# Side-chain swaps in a minibinder against RNA polymerase subunit sigma

Target, RNA polymerase subunit sigma from Lysinibacillus (possibly a single domain): MLKEQKDAHLSSAMTIYGDYLLRVCYTYVQDWTVAEDLVQDTFVKYYEKMDQFREEASVKTYLYRIAINNCHSYLSSWRYKKIQVIDYWDKLKSLSNNPEKEVLMGETDAMLVTSIEKLPTKYKDVLLLFHFAEFSLKDVAKLLKLPENTVKTRLRRARQMVGITLLEEGFEYGSDS

Starting minibinder, 65 residues: DDDDDDEEFKKERKEEAAENLKEVAEATAGASSSEAASRLAPKTQVILWYRRFGRFLKRWQRKNR

Predicted complex (target, then binder):
Amino acid sequence: MLKEQKDAHLSSAMTIYGDYLLRVCYTYVQDWTVAEDLVQDTFVKYYEKMDQFREEASVKTYLYRIAINNCHSYLSSWRYKKIQVIDYWDKLKSLSNNPEKEVLMGETDAMLVTSIEKLPTKYKDVLLLFHFAEFSLKDVAKLLKLPENTVKTRLRRARQMVGITLLEEGFEYGSDS
Amino acid sequence: DDDDDDEEFKKERKEEAAENLKEVAEATAGASSSEAASRLAPKTQVILWYRRFGRFLKRWQRKNR
Repeated sequence: MLKEQKDAHLSSAMTIYGDYLLRVCYTYVQDWTVAEDLVQDTFVKYYEKMDQFREEASVKTYLYRIAINNCHSYLSSWRYKKIQVIDYWDKLKSLSNNPEKEVLMGETDAMLVTSIEKLPTKYKDVLLLFHFAEFSLKDVAKLLKLPENTVKTRLRRARQMVGITLLEEGFEYGSDS
Repeated sequence: DDDDDDEEFKKERKEEAAENLKEVAEATAGASSSEAASRLAPKTQVILWYRRFGRFLKRWQRKNR
């Protein structure tokens, strides 16, 4: 593939998927700066491997596979470096909100975020890919290299686990609608 | 049984996609989907996604109880 063609594919992919990947990565790592770095690494890897891509999966599927793997790798290394938890808190204290263009996060929103964040990785992956990234079950299965029935079972279980956690923490979000 | 499961997930997808489109359109005053994405802060889009999912989850729990 010509360099100019690769550059155009990269630019298009960044425009279409950049913000989506950022939001998904944030859901995993709960740090916008880390999420931005992981998305950047995702597009670097996409560019480097573009000739190897093969039409076995869509560009969306391939990008999300790279991004999810990057998130998993980060979380694994973070687990061995306890000091970075403190740095995470300092970043939250130093970041100013942009309230003019933002919806404020309430306690109910935070409970839901925490419930999803606490999911074991295998359940979080299927939940986020199906509900947030809007992949079909077939494409989730292809992306995660799982049988489709395993995806269905994990998705139902993930929903149950989030629901139980929210009840234990007093979540009544739908009641107020 | 497995075919019924597939159809159920497809319905859920359509319902959730429709809600997502409505919320993005309302939050962006009817801008196009591409312009809508660029106008909302990433934090706001995450919050709206969680709220939509929370409403879905409550409906799903009722149906499965």

The target site was mostly helical. It combined a hydrophobic patch around Leu112 and Ile116, a surface around Arg23 and Trp32, a stretch from Phe130 to Glu134, and a basic face bearing Lys152, Arg156 and Arg159. The binder met it with two helices. All structures and binding effects were computed, and none was tested experimentally. Each step was compared with the best design up to that point, called the working design.

## 1. Tyr50→Arg

When Tyr50→Arg was introduced, the predicted complex was far weaker. Tyr50, on binder helix 2, had rested against target Leu112, Val113 and Ile116, whereas the variant could not be placed reliably. Burying a charge among these hydrophobic residues was probably costly, and the swap was dropped.

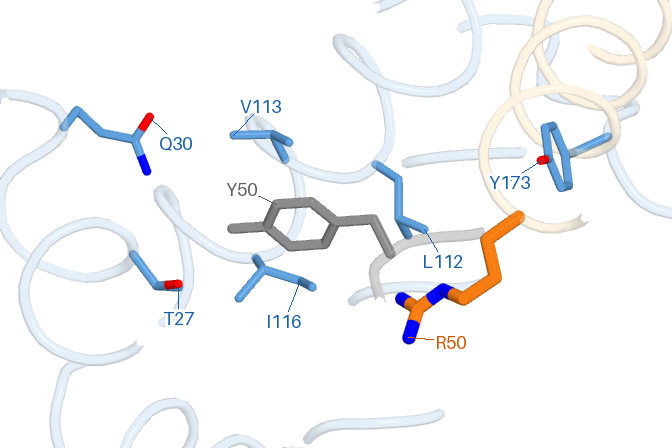
Tyr50→Arg overlaid on the earlier pose, with the old side chain gray, the new one orange and target residues, including Leu112, Val113 and Ile116, blue. Here and below, any dashes link polar atoms that lie close in one sampled model; the discussion ignores those that don't recur across predictions.

## 2. Glu16→Tyr and Trp60→Glu

The combined Glu16→Tyr and Trp60→Glu change hurt predicted binding. Binder Glu16, on helix 1, had hydrogen-bonded to target His131, while Trp60, on helix 2, had lain against target Arg156, Arg159 and Gln160. The variant's position was uncertain, and either loss could have mattered. Neither swap was kept.

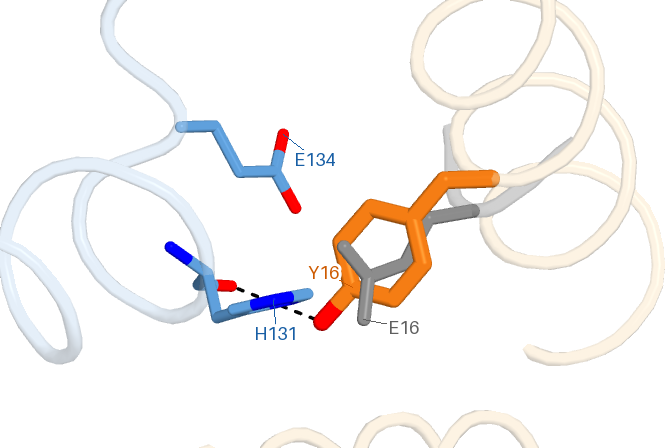
Glu16→Tyr near target His131 and Glu134.

## 3. Arg13→Glu

Modelled binding, given Arg13→Glu, stayed about level. On helix 1, Arg13 had hydrogen-bonded to the target backbone at Phe130, Glu134 and Phe135; glutamate simply touched Phe130 and Ser136. A new bond from binder Arg52 to the backbone of target His131 may have compensated. The working design retained arginine.

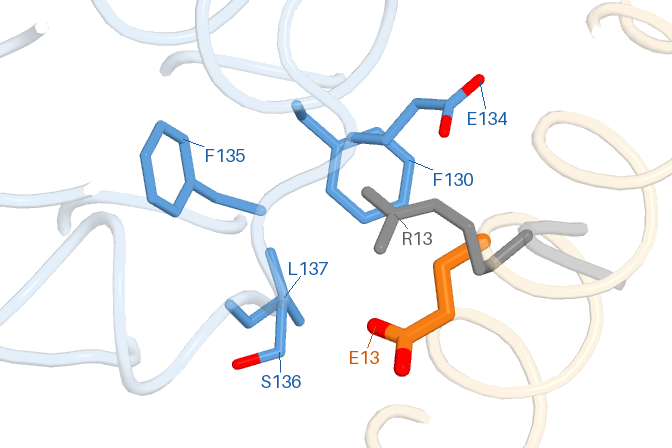
Arg13→Glu beside target Phe130, Glu134, Phe135 and Ser136.

## 4. Pro42→Asn

With Pro42→Asn introduced, the computed complex was tighter. The helix 2 proline had contacted target Leu22 and Trp32. Asparagine kept the Trp32 contact and hydrogen-bonded to target Asp19 and Arg23. Its amide can both donate and accept hydrogen bonds, which plausibly suited this oppositely charged pair. Asn42 entered the working design.

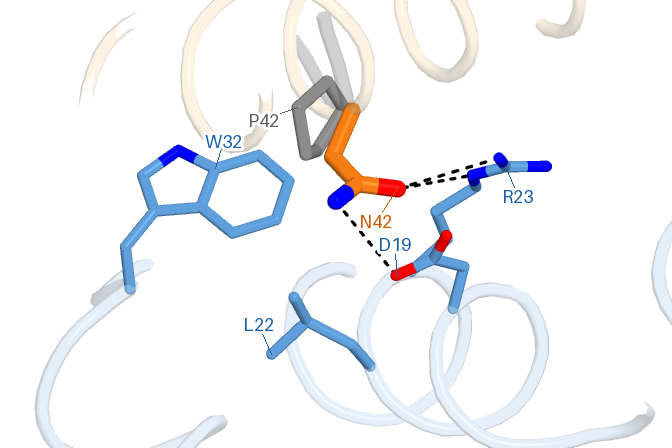
Pro42→Asn among target Asp19, Leu22, Arg23 and Trp32.

## 5. Asp2→Ile and Arg51→Glu

Together, Asp2→Ile and Arg51→Glu hurt predicted binding severely. Salt bridges had linked binder Asp2 to target Arg156 and Arg159, and binder Arg51 to target Asp109. No dependable arrangement emerged for the variant. Removing one charge and reversing the other could each have contributed, and both swaps were discarded.

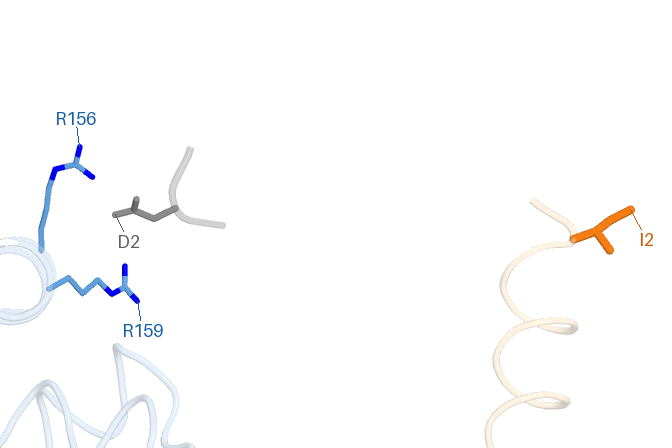
Asp2→Ile overlaid on the earlier pose, near target Arg156 and Arg159.

## 6. Tyr50→Arg

Expected binding dropped sharply when Tyr50→Arg was repeated, now alongside Asn42. Tyrosine had still lain against target Leu112, Val113 and Ile116, and the variant again lacked a trustworthy placement. The hydrogen bonds of binder Asn42 apparently could not offset a charge in this patch, so Tyr50 stayed.

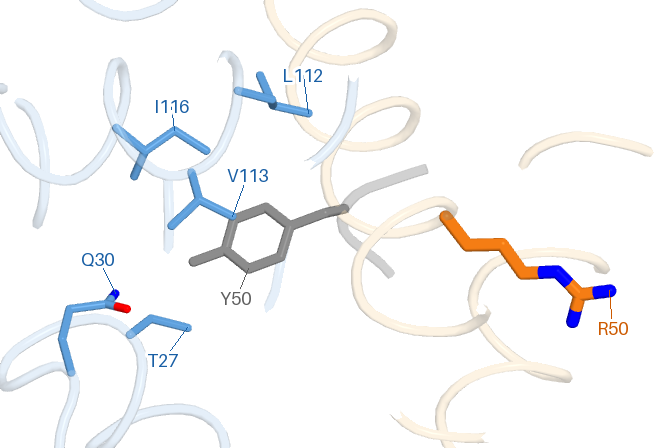
Tyr50→Arg superimposed on the earlier pose, beside target Leu112, Val113 and Ile116.

## 7. Gly54→Phe

When Gly54→Phe was introduced, the modelled complex was far tighter. Glycine, on helix 2, had only grazed target Leu112, whereas phenylalanine nestled against Thr108, Leu112, Leu166 and Phe171. The ring probably filled a vacant, largely nonpolar space, and replacing glycine may also have steadied the helix. Phe54 was carried forward.

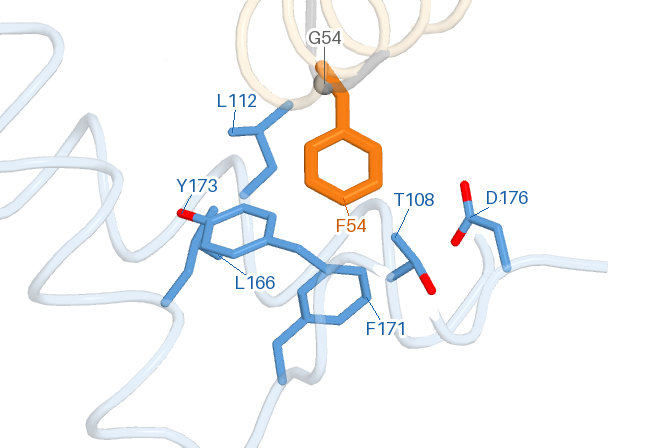
Gly54→Phe among target Thr108, Leu112, Leu166 and Phe171.

## 8. Ser38→Arg and Gln61→Leu

The Ser38→Arg and Gln61→Leu change on helix 2 greatly hurt computed binding. Arg38 turned a marginal contact with target Asp19 into a salt bridge, and Leu61 kept the contact with target Tyr173 while adding Gly163. Elsewhere, binder Asp2, Asn42 and Trp49 lost interactions with target Arg159, Arg23 and Val24, respectively. These mixed shifts did not clearly explain so large a decline. Both swaps were rejected.

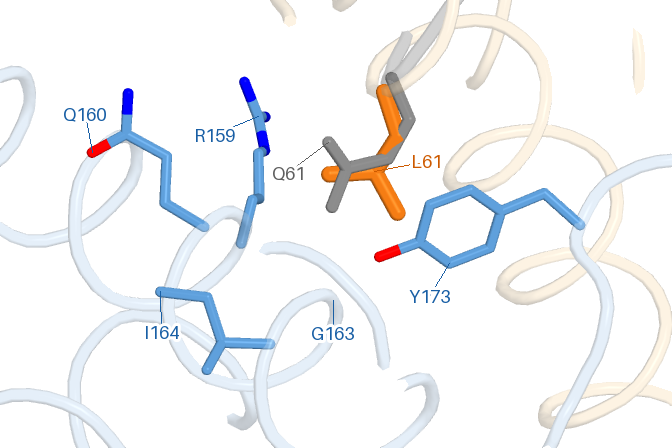
Gln61→Leu near target Gly163 and Tyr173.

## 9. Tyr50→Ser

Predicted binding, given Tyr50→Ser, fell steeply. In the working design, Tyr50 now touched target Thr27 and Phe132 as well as Leu112, Val113 and Ile116, and hydrogen-bonded to Gln30. The variant could not be positioned with confidence and was set aside. Serine has a hydroxyl but presumably lacked the ring's reach and nonpolar surface.

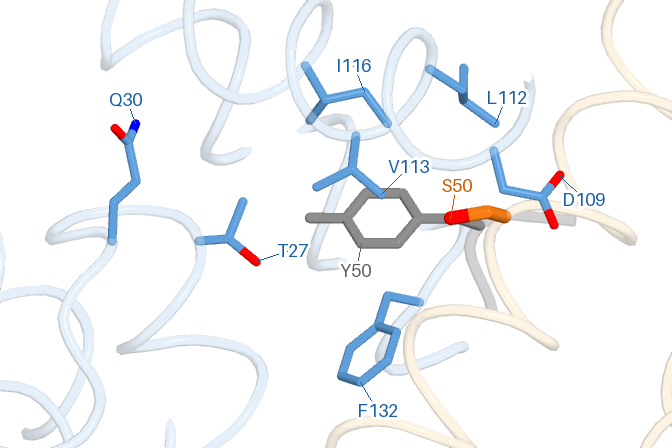
Tyr50→Ser with target Gln30, Leu112, Ile116 and Phe132.

## 10. Lys43→Glu

With Lys43→Glu in place, the predicted complex was about as tight as before. Both side chains leaned on target Trp32 from helix 2, suggesting that this contact depended little on charge. The working design kept lysine.

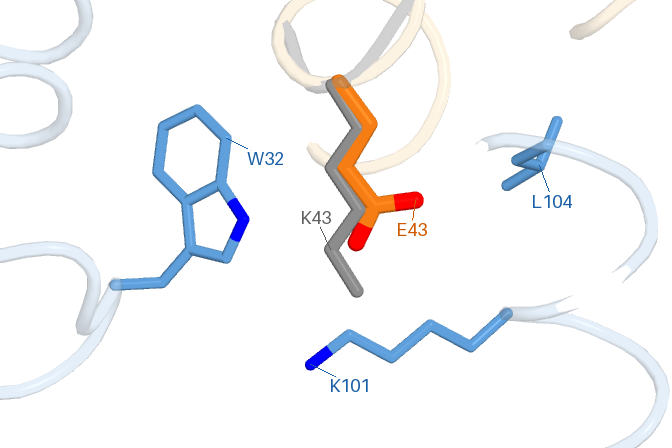
Lys43→Glu near target Trp32, Lys101 and Leu104.

## 11. Tyr50→Ile

The Tyr50→Ile change hurt modelled binding badly. Isoleucine still met target Leu112 and Val113 but lost Thr27, Ile116, Phe132 and the hydrogen bond to Gln30. Hydrophobicity alone therefore seemed insufficient without tyrosine's length, ring or hydroxyl. The swap was not adopted.

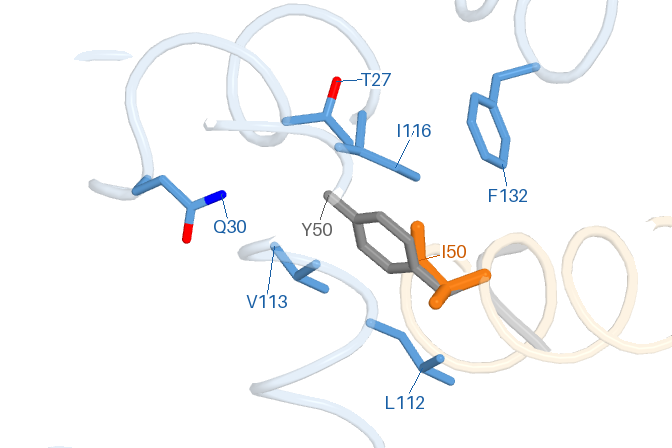
Tyr50→Ile with target Gln30, Leu112, Val113 and Ile116.

## 12. Ala17→Arg and Trp49→Glu

Computed binding rose with Ala17→Arg and Trp49→Glu. On helix 1, where alanine had made no lasting contact, Arg17 formed a salt bridge with target Glu134. On helix 2, Trp49 had covered target Arg23, Val24, Thr27 and Phe132; Glu49 stayed against Phe132 and formed a salt bridge with Arg23. Charge pairing was a likely cause, though neither swap was tested alone. Both joined the working design.

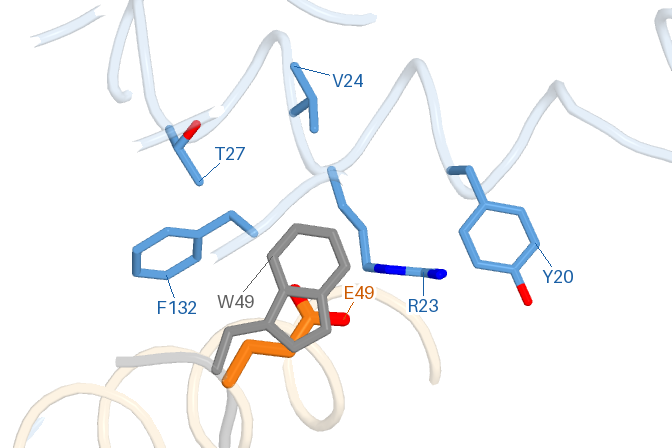
Trp49→Glu beside target Arg23, Val24, Thr27 and Phe132.

## 13. Lys58→Gln

When Lys58→Gln was introduced, the expected strength of the complex was essentially unchanged. The helix 2 lysine had only brushed target Phe171, and glutamine settled against target Tyr173, apparently to little net effect. Lys58 remained.

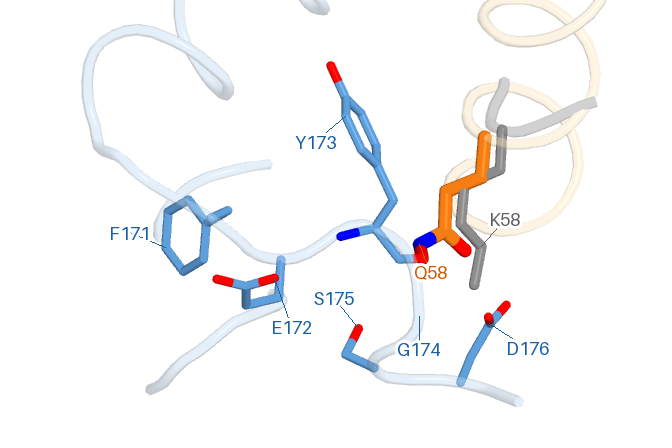
Lys58→Gln near target Phe171 and Tyr173.

## 14. Asp2→Asn and Arg17→Asn

The paired Asp2→Asn and Arg17→Asn change strongly hurt predicted binding. Salt bridges from binder Asp2 to target Arg156 and Arg159, and from binder Arg17 to target Glu134, gave way to glancing contacts. This suggested that charge pairing helped hold helix 1, without showing which position mattered more. Neither swap was retained.

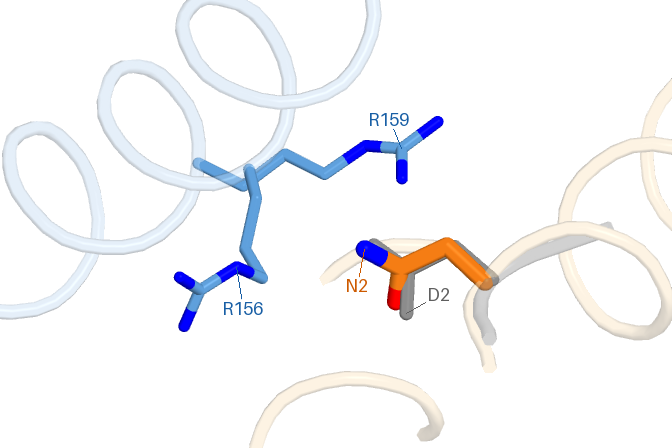
Asp2→Asn beside target Arg156 and Arg159.

## 15. Phe56→Asn

Modelled binding, given Phe56→Asn, dropped heavily. The helix 2 phenylalanine had sat against target His131 and Arg159, whereas asparagine merely skimmed target Tyr173. Binder Asp2, Arg13 and Tyr50 also lost polar contacts, so the ring may have helped seat both helices. The swap was discarded.

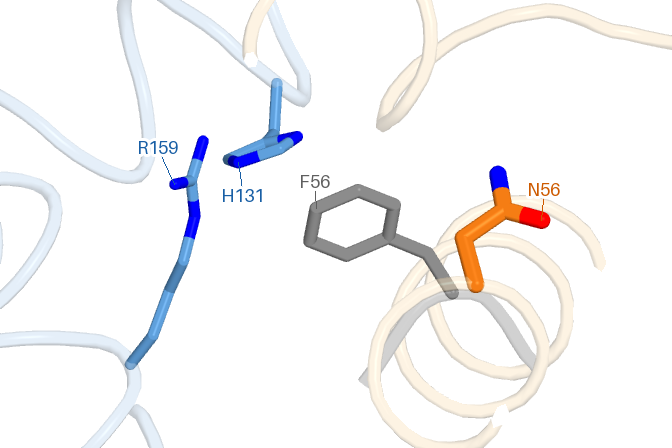
Phe56→Asn with target His131 and Arg159.

## The resulting design and the target's preferences

The best design overall carried Ala17→Arg, Pro42→Asn, Trp49→Glu and Gly54→Phe. Its interface was modelled with confidence, and its predicted binding was far better than that of the starting design.

Final sequence: DDDDDDEEFKKERKEERAENLKEVAEATAGASSSEAASRLANKTQVILEYRRFFRFLKRWQRKNR

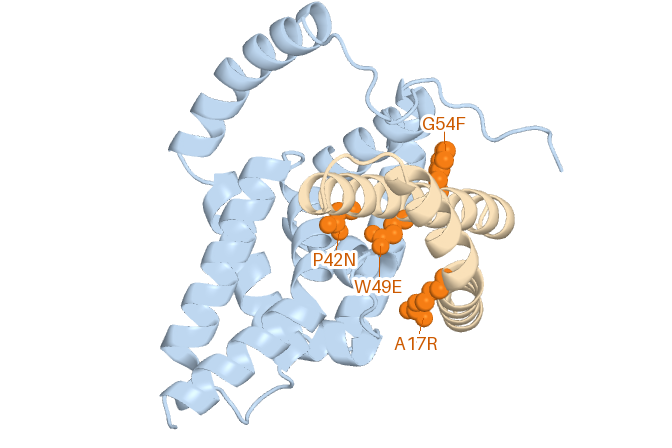
The final complex, with the target pale blue, the binder pale orange and side chains differing from the start as orange spheres.

The predictions favored an aromatic core on binder helix 2. Position 50 preferred tyrosine, which spanned the target's Leu112 patch and reached Gln30. Phenylalanine suited position 54, against target Leu166 and Phe171, and position 56, against target His131 and Arg159. Binder Val46, Phe53, Leu57 and Trp60 extended the packing but were not tested individually.

Around this core, the models favored complementary polar groups, most clearly asparagine at binder position 42, facing target Asp19 and Arg23. Paired swaps gave less specific support to acidic residues at binder position 2 (facing target Arg156 and Arg159) and position 49 (Arg23), and to arginines at position 17 (Glu134) and position 51 (Asp109). Binder positions 13 and 43 tolerated charge reversal, and 58 tolerated a neutral amide. The predictions argued against replacing Tyr50 with a charged, small or branched side chain, leaving position 54 unfilled, putting a small polar residue at 56, or stripping away the flanking salt bridges in combination.